The target was L-dopachrome isomerase from Unionidae.

Target sequence: MTLTHVTVVLRTNVPPESIQKEFLSKMTTFISNLFGAETGNVVVELHTNIQMMRAGSTSPMINMNVHHNSDKVGTAKVELAGSIAQFLSREISMPFDRTQVLFFDTRKCS

Starting nanobody (VHH), numbered sequentially along the chain: QVQLAETGGGLVQPGGARTLSCAASESVESMLNLGWYRQAPGKPRELVAEIYKRGVKFYGDSLKGRFTISRDNAANTVNLQMNNLAPEDTALYYCNAFTYKGGRFYLYWGQGTQVTVSS

All structures and binding outcomes described here were predicted by a computer model rather than measured.

The first variant, F98L in the binder's CDR3, left computed binding about level. The phenylalanine had rested against target G82, Q86 and F96, and leucine kept G82 and F96 while letting go of Q86. A smaller hydrophobic side chain appeared adequate here, but the starting design remained the parent sequence.

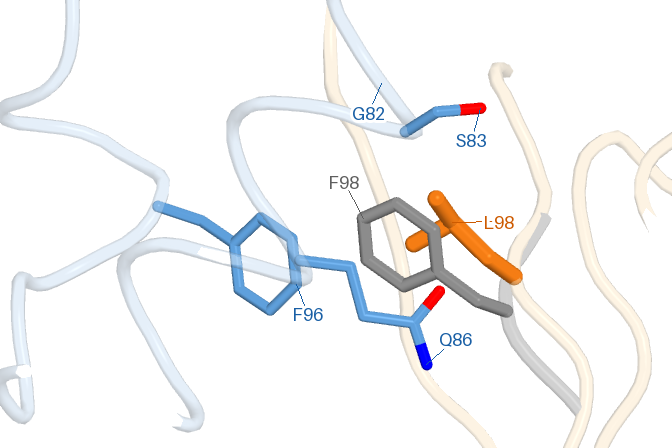
F98L beside target G82, S83, Q86 and F96, with the old side chain in gray, the new one in orange and target residues in blue. Throughout, dashed lines are the polar contacts of just the one model drawn; the text counts only contacts that most of the models share.

In CDR2, F58W made little difference to the prediction and was not kept. The phenylalanine had touched target F30 and N33, whereas the larger indole met T29, F30 and F87. This partly aromatic helical surface had room for tryptophan, with no evident benefit in this parent sequence.

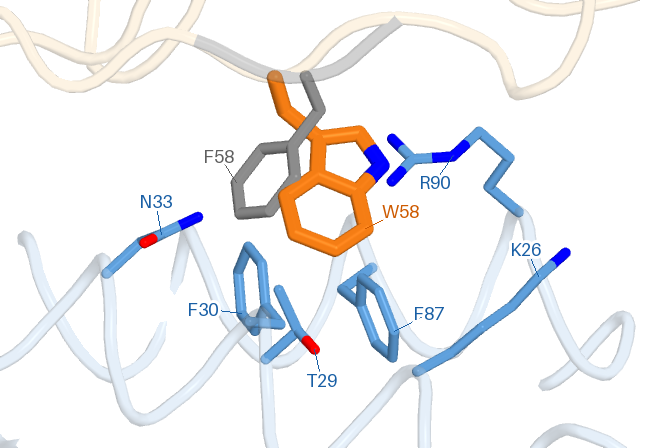
F58W with target K26, T29, F30, N33, F87 and R90.

F58E, at the same position, came out behind in the prediction and was discarded. The model could not place this variant reliably, so its contacts were unknown. A carboxylate would plausibly be a poor substitute for a ring lying against target F30.

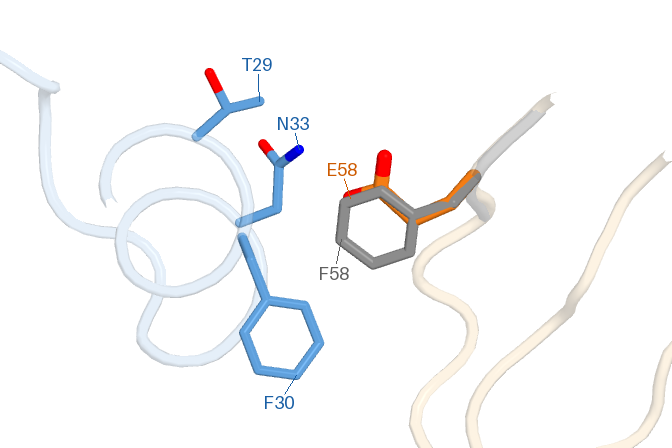
F58E superimposed on the parent pose, near target T29, F30 and N33.

The CDR1 change N33V produced a large predicted gain. The binder's asparagine had touched and hydrogen-bonded to target Q86, and valine kept the contact without the bond. Elsewhere, binder L32 reached target G82, binder E50 lay more closely against target R90, and binder R54 formed a hydrogen bond to the backbone of target L34. The small nonpolar side chain may have let the surrounding loops settle better against the helices. This variant became the parent sequence.

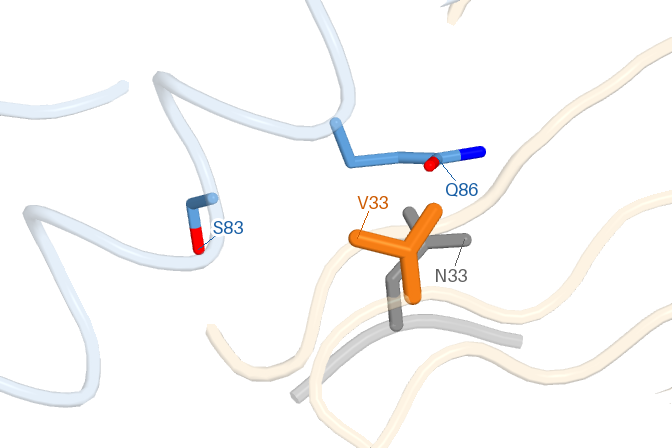
N33V beside target S83 and Q86.

With Y52F in CDR2, computed binding went down, and the tyrosine was retained. Both rings contacted target F30 and S83, but in the variant binder R54 lost its contact with target L80 and its backbone bond to L34, while binder F58 left target F87. The hydroxyl had shown no hydrogen bond to the target, so any effect it had on the seating of CDR2 was probably indirect.

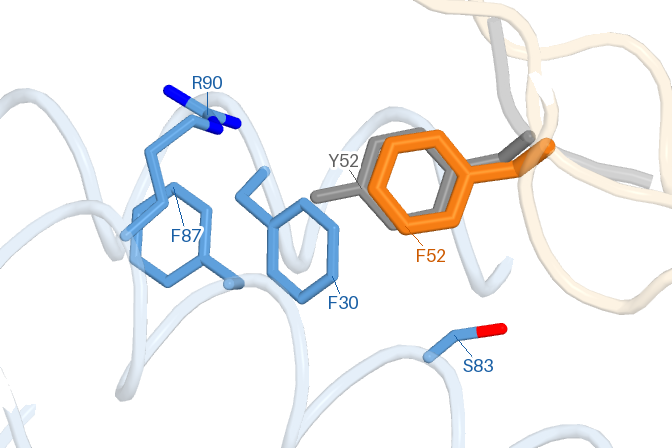
Y52F with target F30, S83, F87 and R90.

F105L in CDR3 brought a large predicted loss and was dropped. The phenylalanine had covered target V78, G82 and F96, and with leucine no dependable complex emerged. Glycine leaves a helix surface open to a flat ring, and leucine may have been unable to span the same patch.

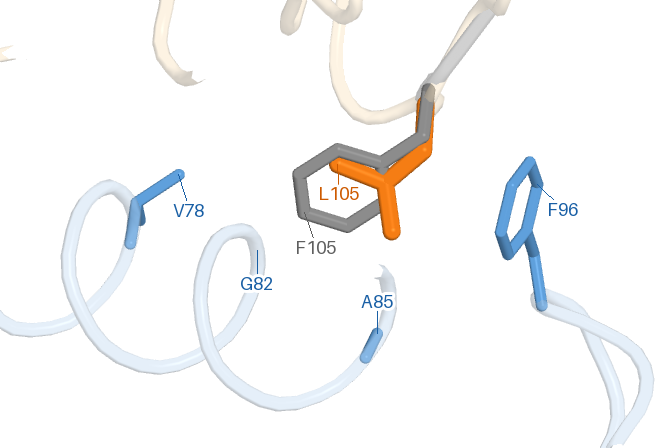
F105L near target V78, G82, A85 and F96.

The CDR1 variant L32I came out ahead in the prediction and was adopted as the parent sequence. Leucine had contacted target E79 and G82, while isoleucine sat further along the helix, at G82 and S83. Its branch close to the backbone may have suited these small residues better. The gain came even though the salt bridge between binder D61 and target K26 disappeared.

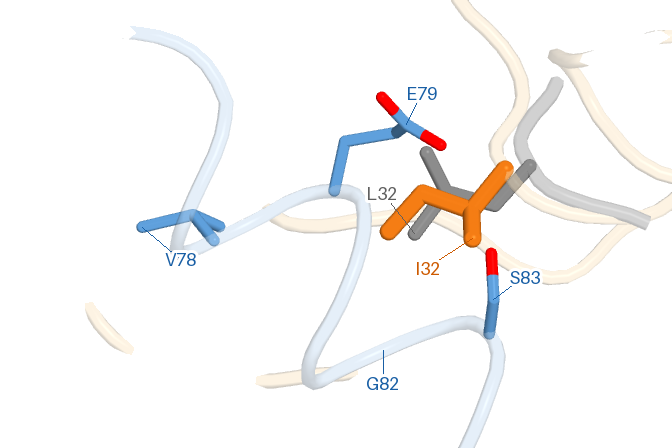
L32I with target V78, E79, G82 and S83.

Computed binding fell sharply with E50W in CDR2, which was not carried forward. The glutamate had formed a salt bridge with target R90, whereas tryptophan met target F96 in a shifted pose. Binder Y100 picked up target K77, A81 and the backbone of V101, but binder I32 and V33 lost their hold on target G82, S83 and Q86. Removal of the charge and addition of bulk could both have contributed.

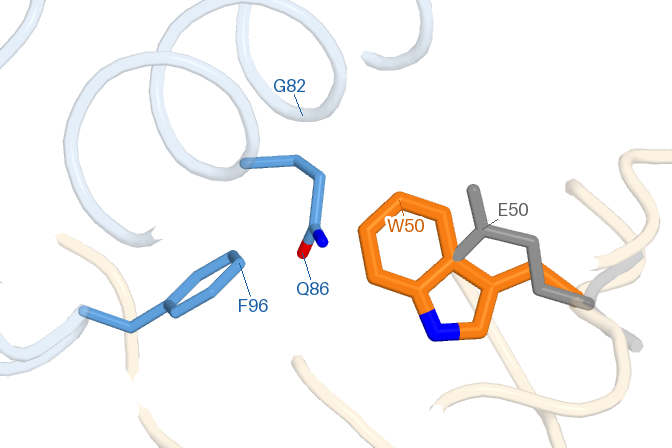
E50W with target G82, Q86 and F96, the parent binder superimposed on the variant's pose.

R54N, also in CDR2, gave a predicted loss and was set aside. The arginine had lain along target L34, E79 and L80, forming a salt bridge with E79 and hydrogen bonds to the backbone of L34 and K72. Asparagine only grazed target N33 and L34, suggesting that polarity could not make up for the missing length and charge.

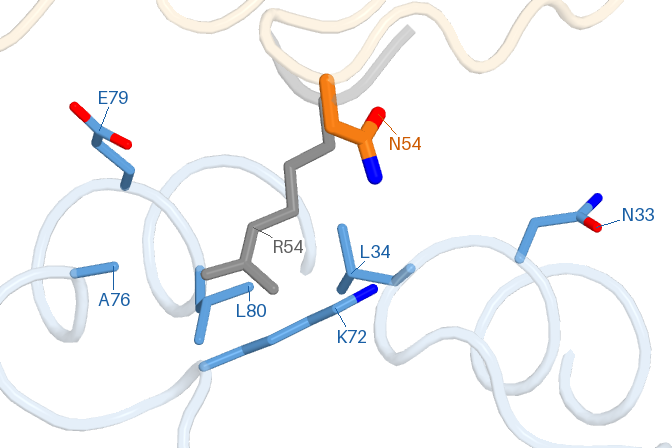
R54N among target N33, L34, K72, A76, E79 and L80.

R54A likewise came out behind in the prediction, and arginine stayed. Alanine made only marginal contact with target E79. Binder L107 gained contact with target F96, while binder F58 lost target F87. Both replacements at position 54 thus pointed to the value of a long, positively charged side chain.

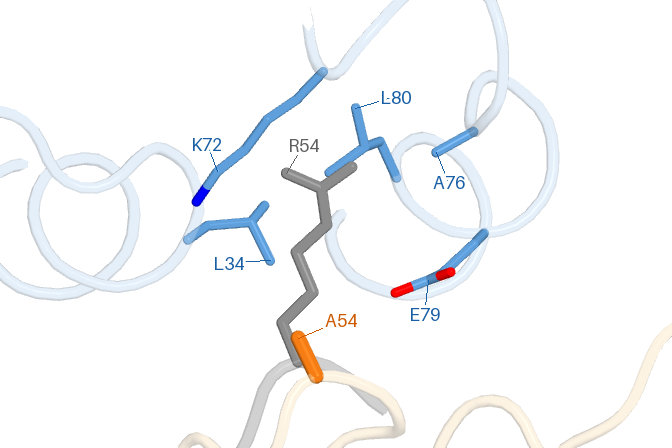
R54A among target L34, K72, A76, E79 and L80.

F58W was then tested in the parent sequence carrying N33V and L32I, where it gave a predicted gain and was kept. Phenylalanine had contacted target F30 and F87, and tryptophan extended this to K26, T29 and R90. The salt bridge from binder D61 to target K26 returned, framework Y37 met target R90, and binder R54 rested against target K72. Since the same change had earlier been neutral, the altered CDR1 had presumably positioned the binder to use the larger ring.

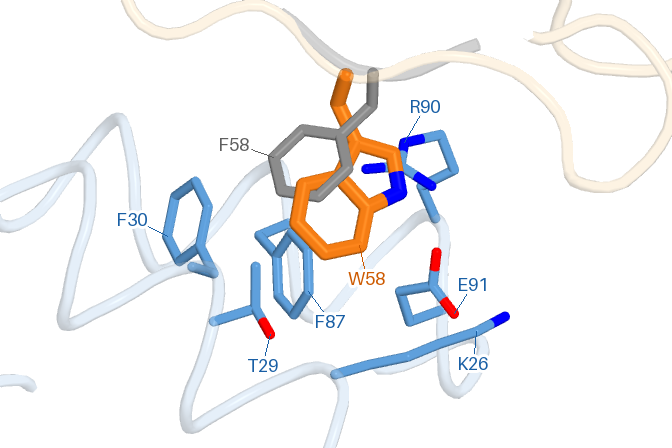
F58W with target K26, T29, F30, F87, R90 and E91.

Computed binding declined with W58Y, so tryptophan remained. Of the surface formed by target K26, T29, F30, F87 and R90, tyrosine reached only F30. In this parent sequence, the breadth of the indole seemed to matter beyond aromatic character alone.

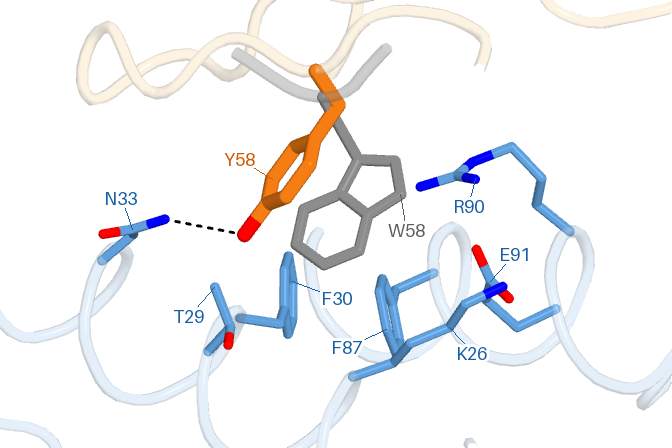
W58Y with target K26, T29, F30, N33, F87, R90 and E91.

Y52D led to a large predicted loss and was rejected. Where tyrosine had lain against target F30 and S83, aspartate merely brushed L34 and S83. Binder K53 gained a salt bridge with target E79 and the CDR1 contacts rearranged, but binder E50 lost close contact with target R90, and binder R54 its backbone bond to target K72. A short, charged side chain probably left this partly hydrophobic space unfilled.

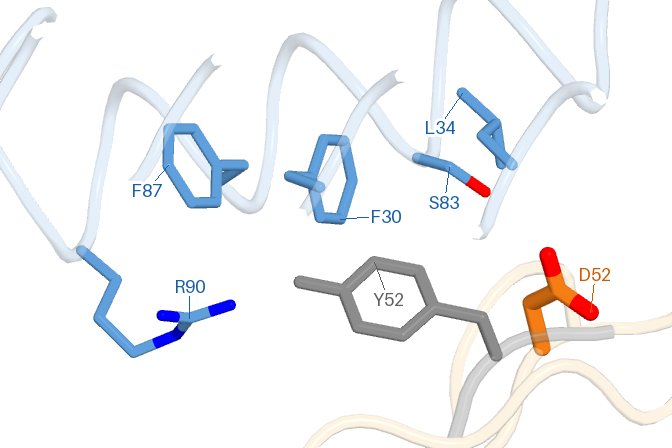
Y52D near target F30, L34, S83, F87 and R90.

For Y52I the prediction was essentially unchanged, and the parent sequence stood. Isoleucine contacted target E79 instead of F30 and S83. CDR1 moved as well, with binder I32 passing from target G82 and S83 to V78 and E79, and binder V33 from target Q86 to G82. Tyrosine was therefore not indispensable, perhaps because a different seating compensated, although the contacts did not explain why isoleucine fared better than phenylalanine had.

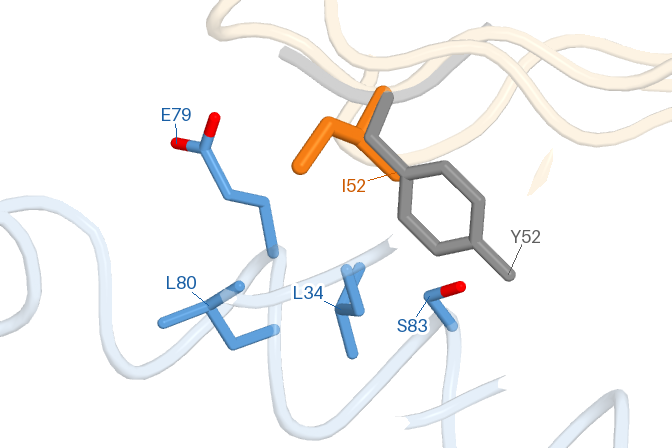
Y52I with target L34, E79, L80 and S83, the parent binder superimposed on the variant's pose.

The CDR3 change L107Y yielded neither a predicted gain nor a loss and was not adopted. Tyrosine preserved the leucine's contact with target F96 and added a hydrogen bond to Q86. Binder V56 also reached target F30 and binder W58 bonded to target E91, while binder Y37 left target R90. The extra polar contacts brought no net advantage, possibly because such groups already interact well with water.

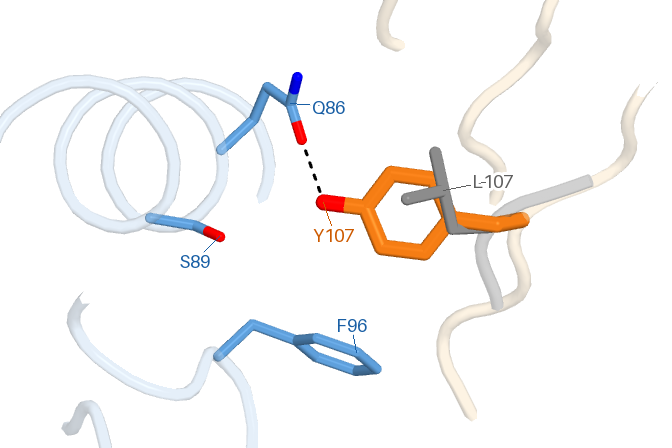
L107Y beside target Q86, S89 and F96.

Y52A came out far behind in the prediction, leaving the parent sequence in place. Alanine lost target F30 and scarcely reached S83. As with aspartate, binder E50 loosened from target R90 and binder R54 lost its bond to the backbone of target K72, which a new hydrogen bond from binder Y37 to R90 did not offset. Position 52 appeared to need enough bulk to support its neighbours.

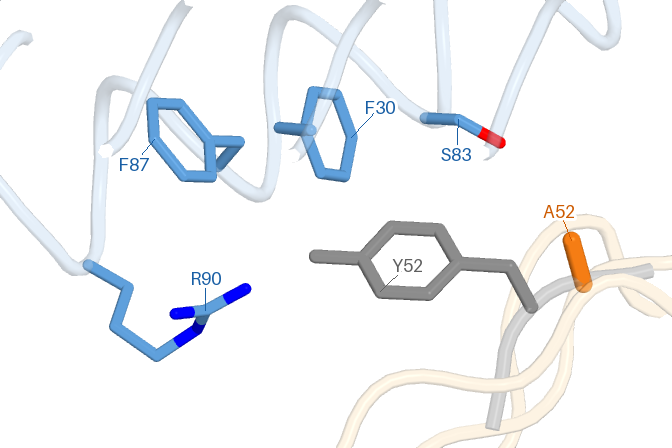
Y52A with target F30, S83, F87 and R90.

With F98W, computed binding dropped steeply, and phenylalanine was retained. The indole contacted target F96 and D97 but gave up G82 and Q86 on the helix. Binder Y52 gained target Q86, while binder I32 lost target S83 and binder Y37 lost target R90. Given that leucine had been tolerated earlier, tryptophan was probably too large for this site.

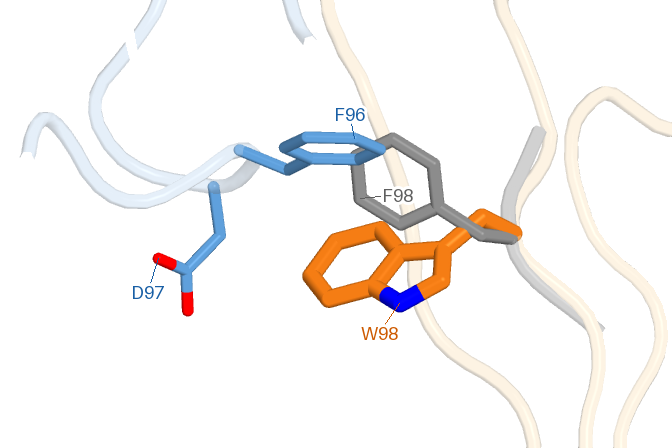
F98W with target F96 and D97, the parent binder superimposed on the variant's pose.

E50D gave a predicted gain and became the parent sequence. Aspartate preserved the glutamate's contact and salt bridge with target R90 and added a hydrogen bond to Q86. Binder Y52 now also rested against target Q86 and hydrogen-bonded to both Q86 and R90. Shortening the side chain while keeping its charge apparently allowed a more compact polar network.

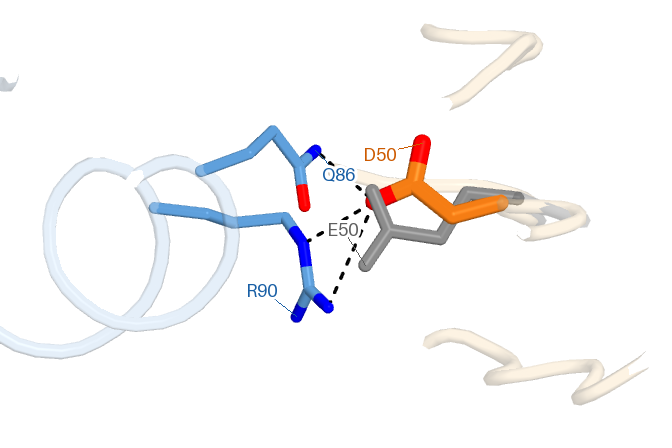
E50D beside target Q86 and R90.

The best design overall combined L32I, N33V, E50D and F58W. It came out far ahead of the starting nanobody in predicted binding, and its interface was modelled with confidence.

Final sequence: QVQLAETGGGLVQPGGARTLSCAASESVESMIVLGWYRQAPGKPRELVADIYKRGVKWYGDSLKGRFTISRDNAANTVNLQMNNLAPEDTALYYCNAFTYKGGRFYLYWGQGTQVTVSS

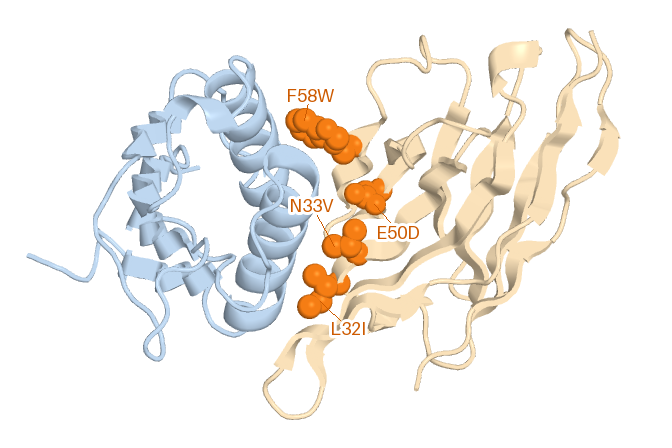
The final complex, with the target in pale blue, the binder in pale orange and side chains that differ from the start as orange spheres.

Taken together, the predictions favored a binder that covered the target's helical face with well-fitted nonpolar side chains and met target E79 and R90 with opposite charges. In CDR1, they preferred isoleucine at position 32, against target G82 and S83, and valine at 33, against Q86. In CDR2, they favored a short acid at 50 for target Q86 and R90, and a long, basic arginine at 54 for E79 and the backbone near K72. Tyrosine suited position 52, although isoleucine matched it with different contacts. Once CDR1 had been altered, tryptophan was preferred at 58, across target F30 and F87. In CDR3, the patch around target G82 and F96 called for phenylalanine at 105 and a medium-sized hydrophobic residue at 98, while 107 accepted leucine or tyrosine.

The predictions disfavored tryptophan at binder positions 50 and 98, alanine, aspartate or phenylalanine at 52, short neutral residues at 54, glutamate or tyrosine at 58, and leucine at 105. Additional hydrogen bonds did not by themselves ensure a predicted gain, and the favored side chains were those whose size and shape appeared to let their neighbours fit the target as well.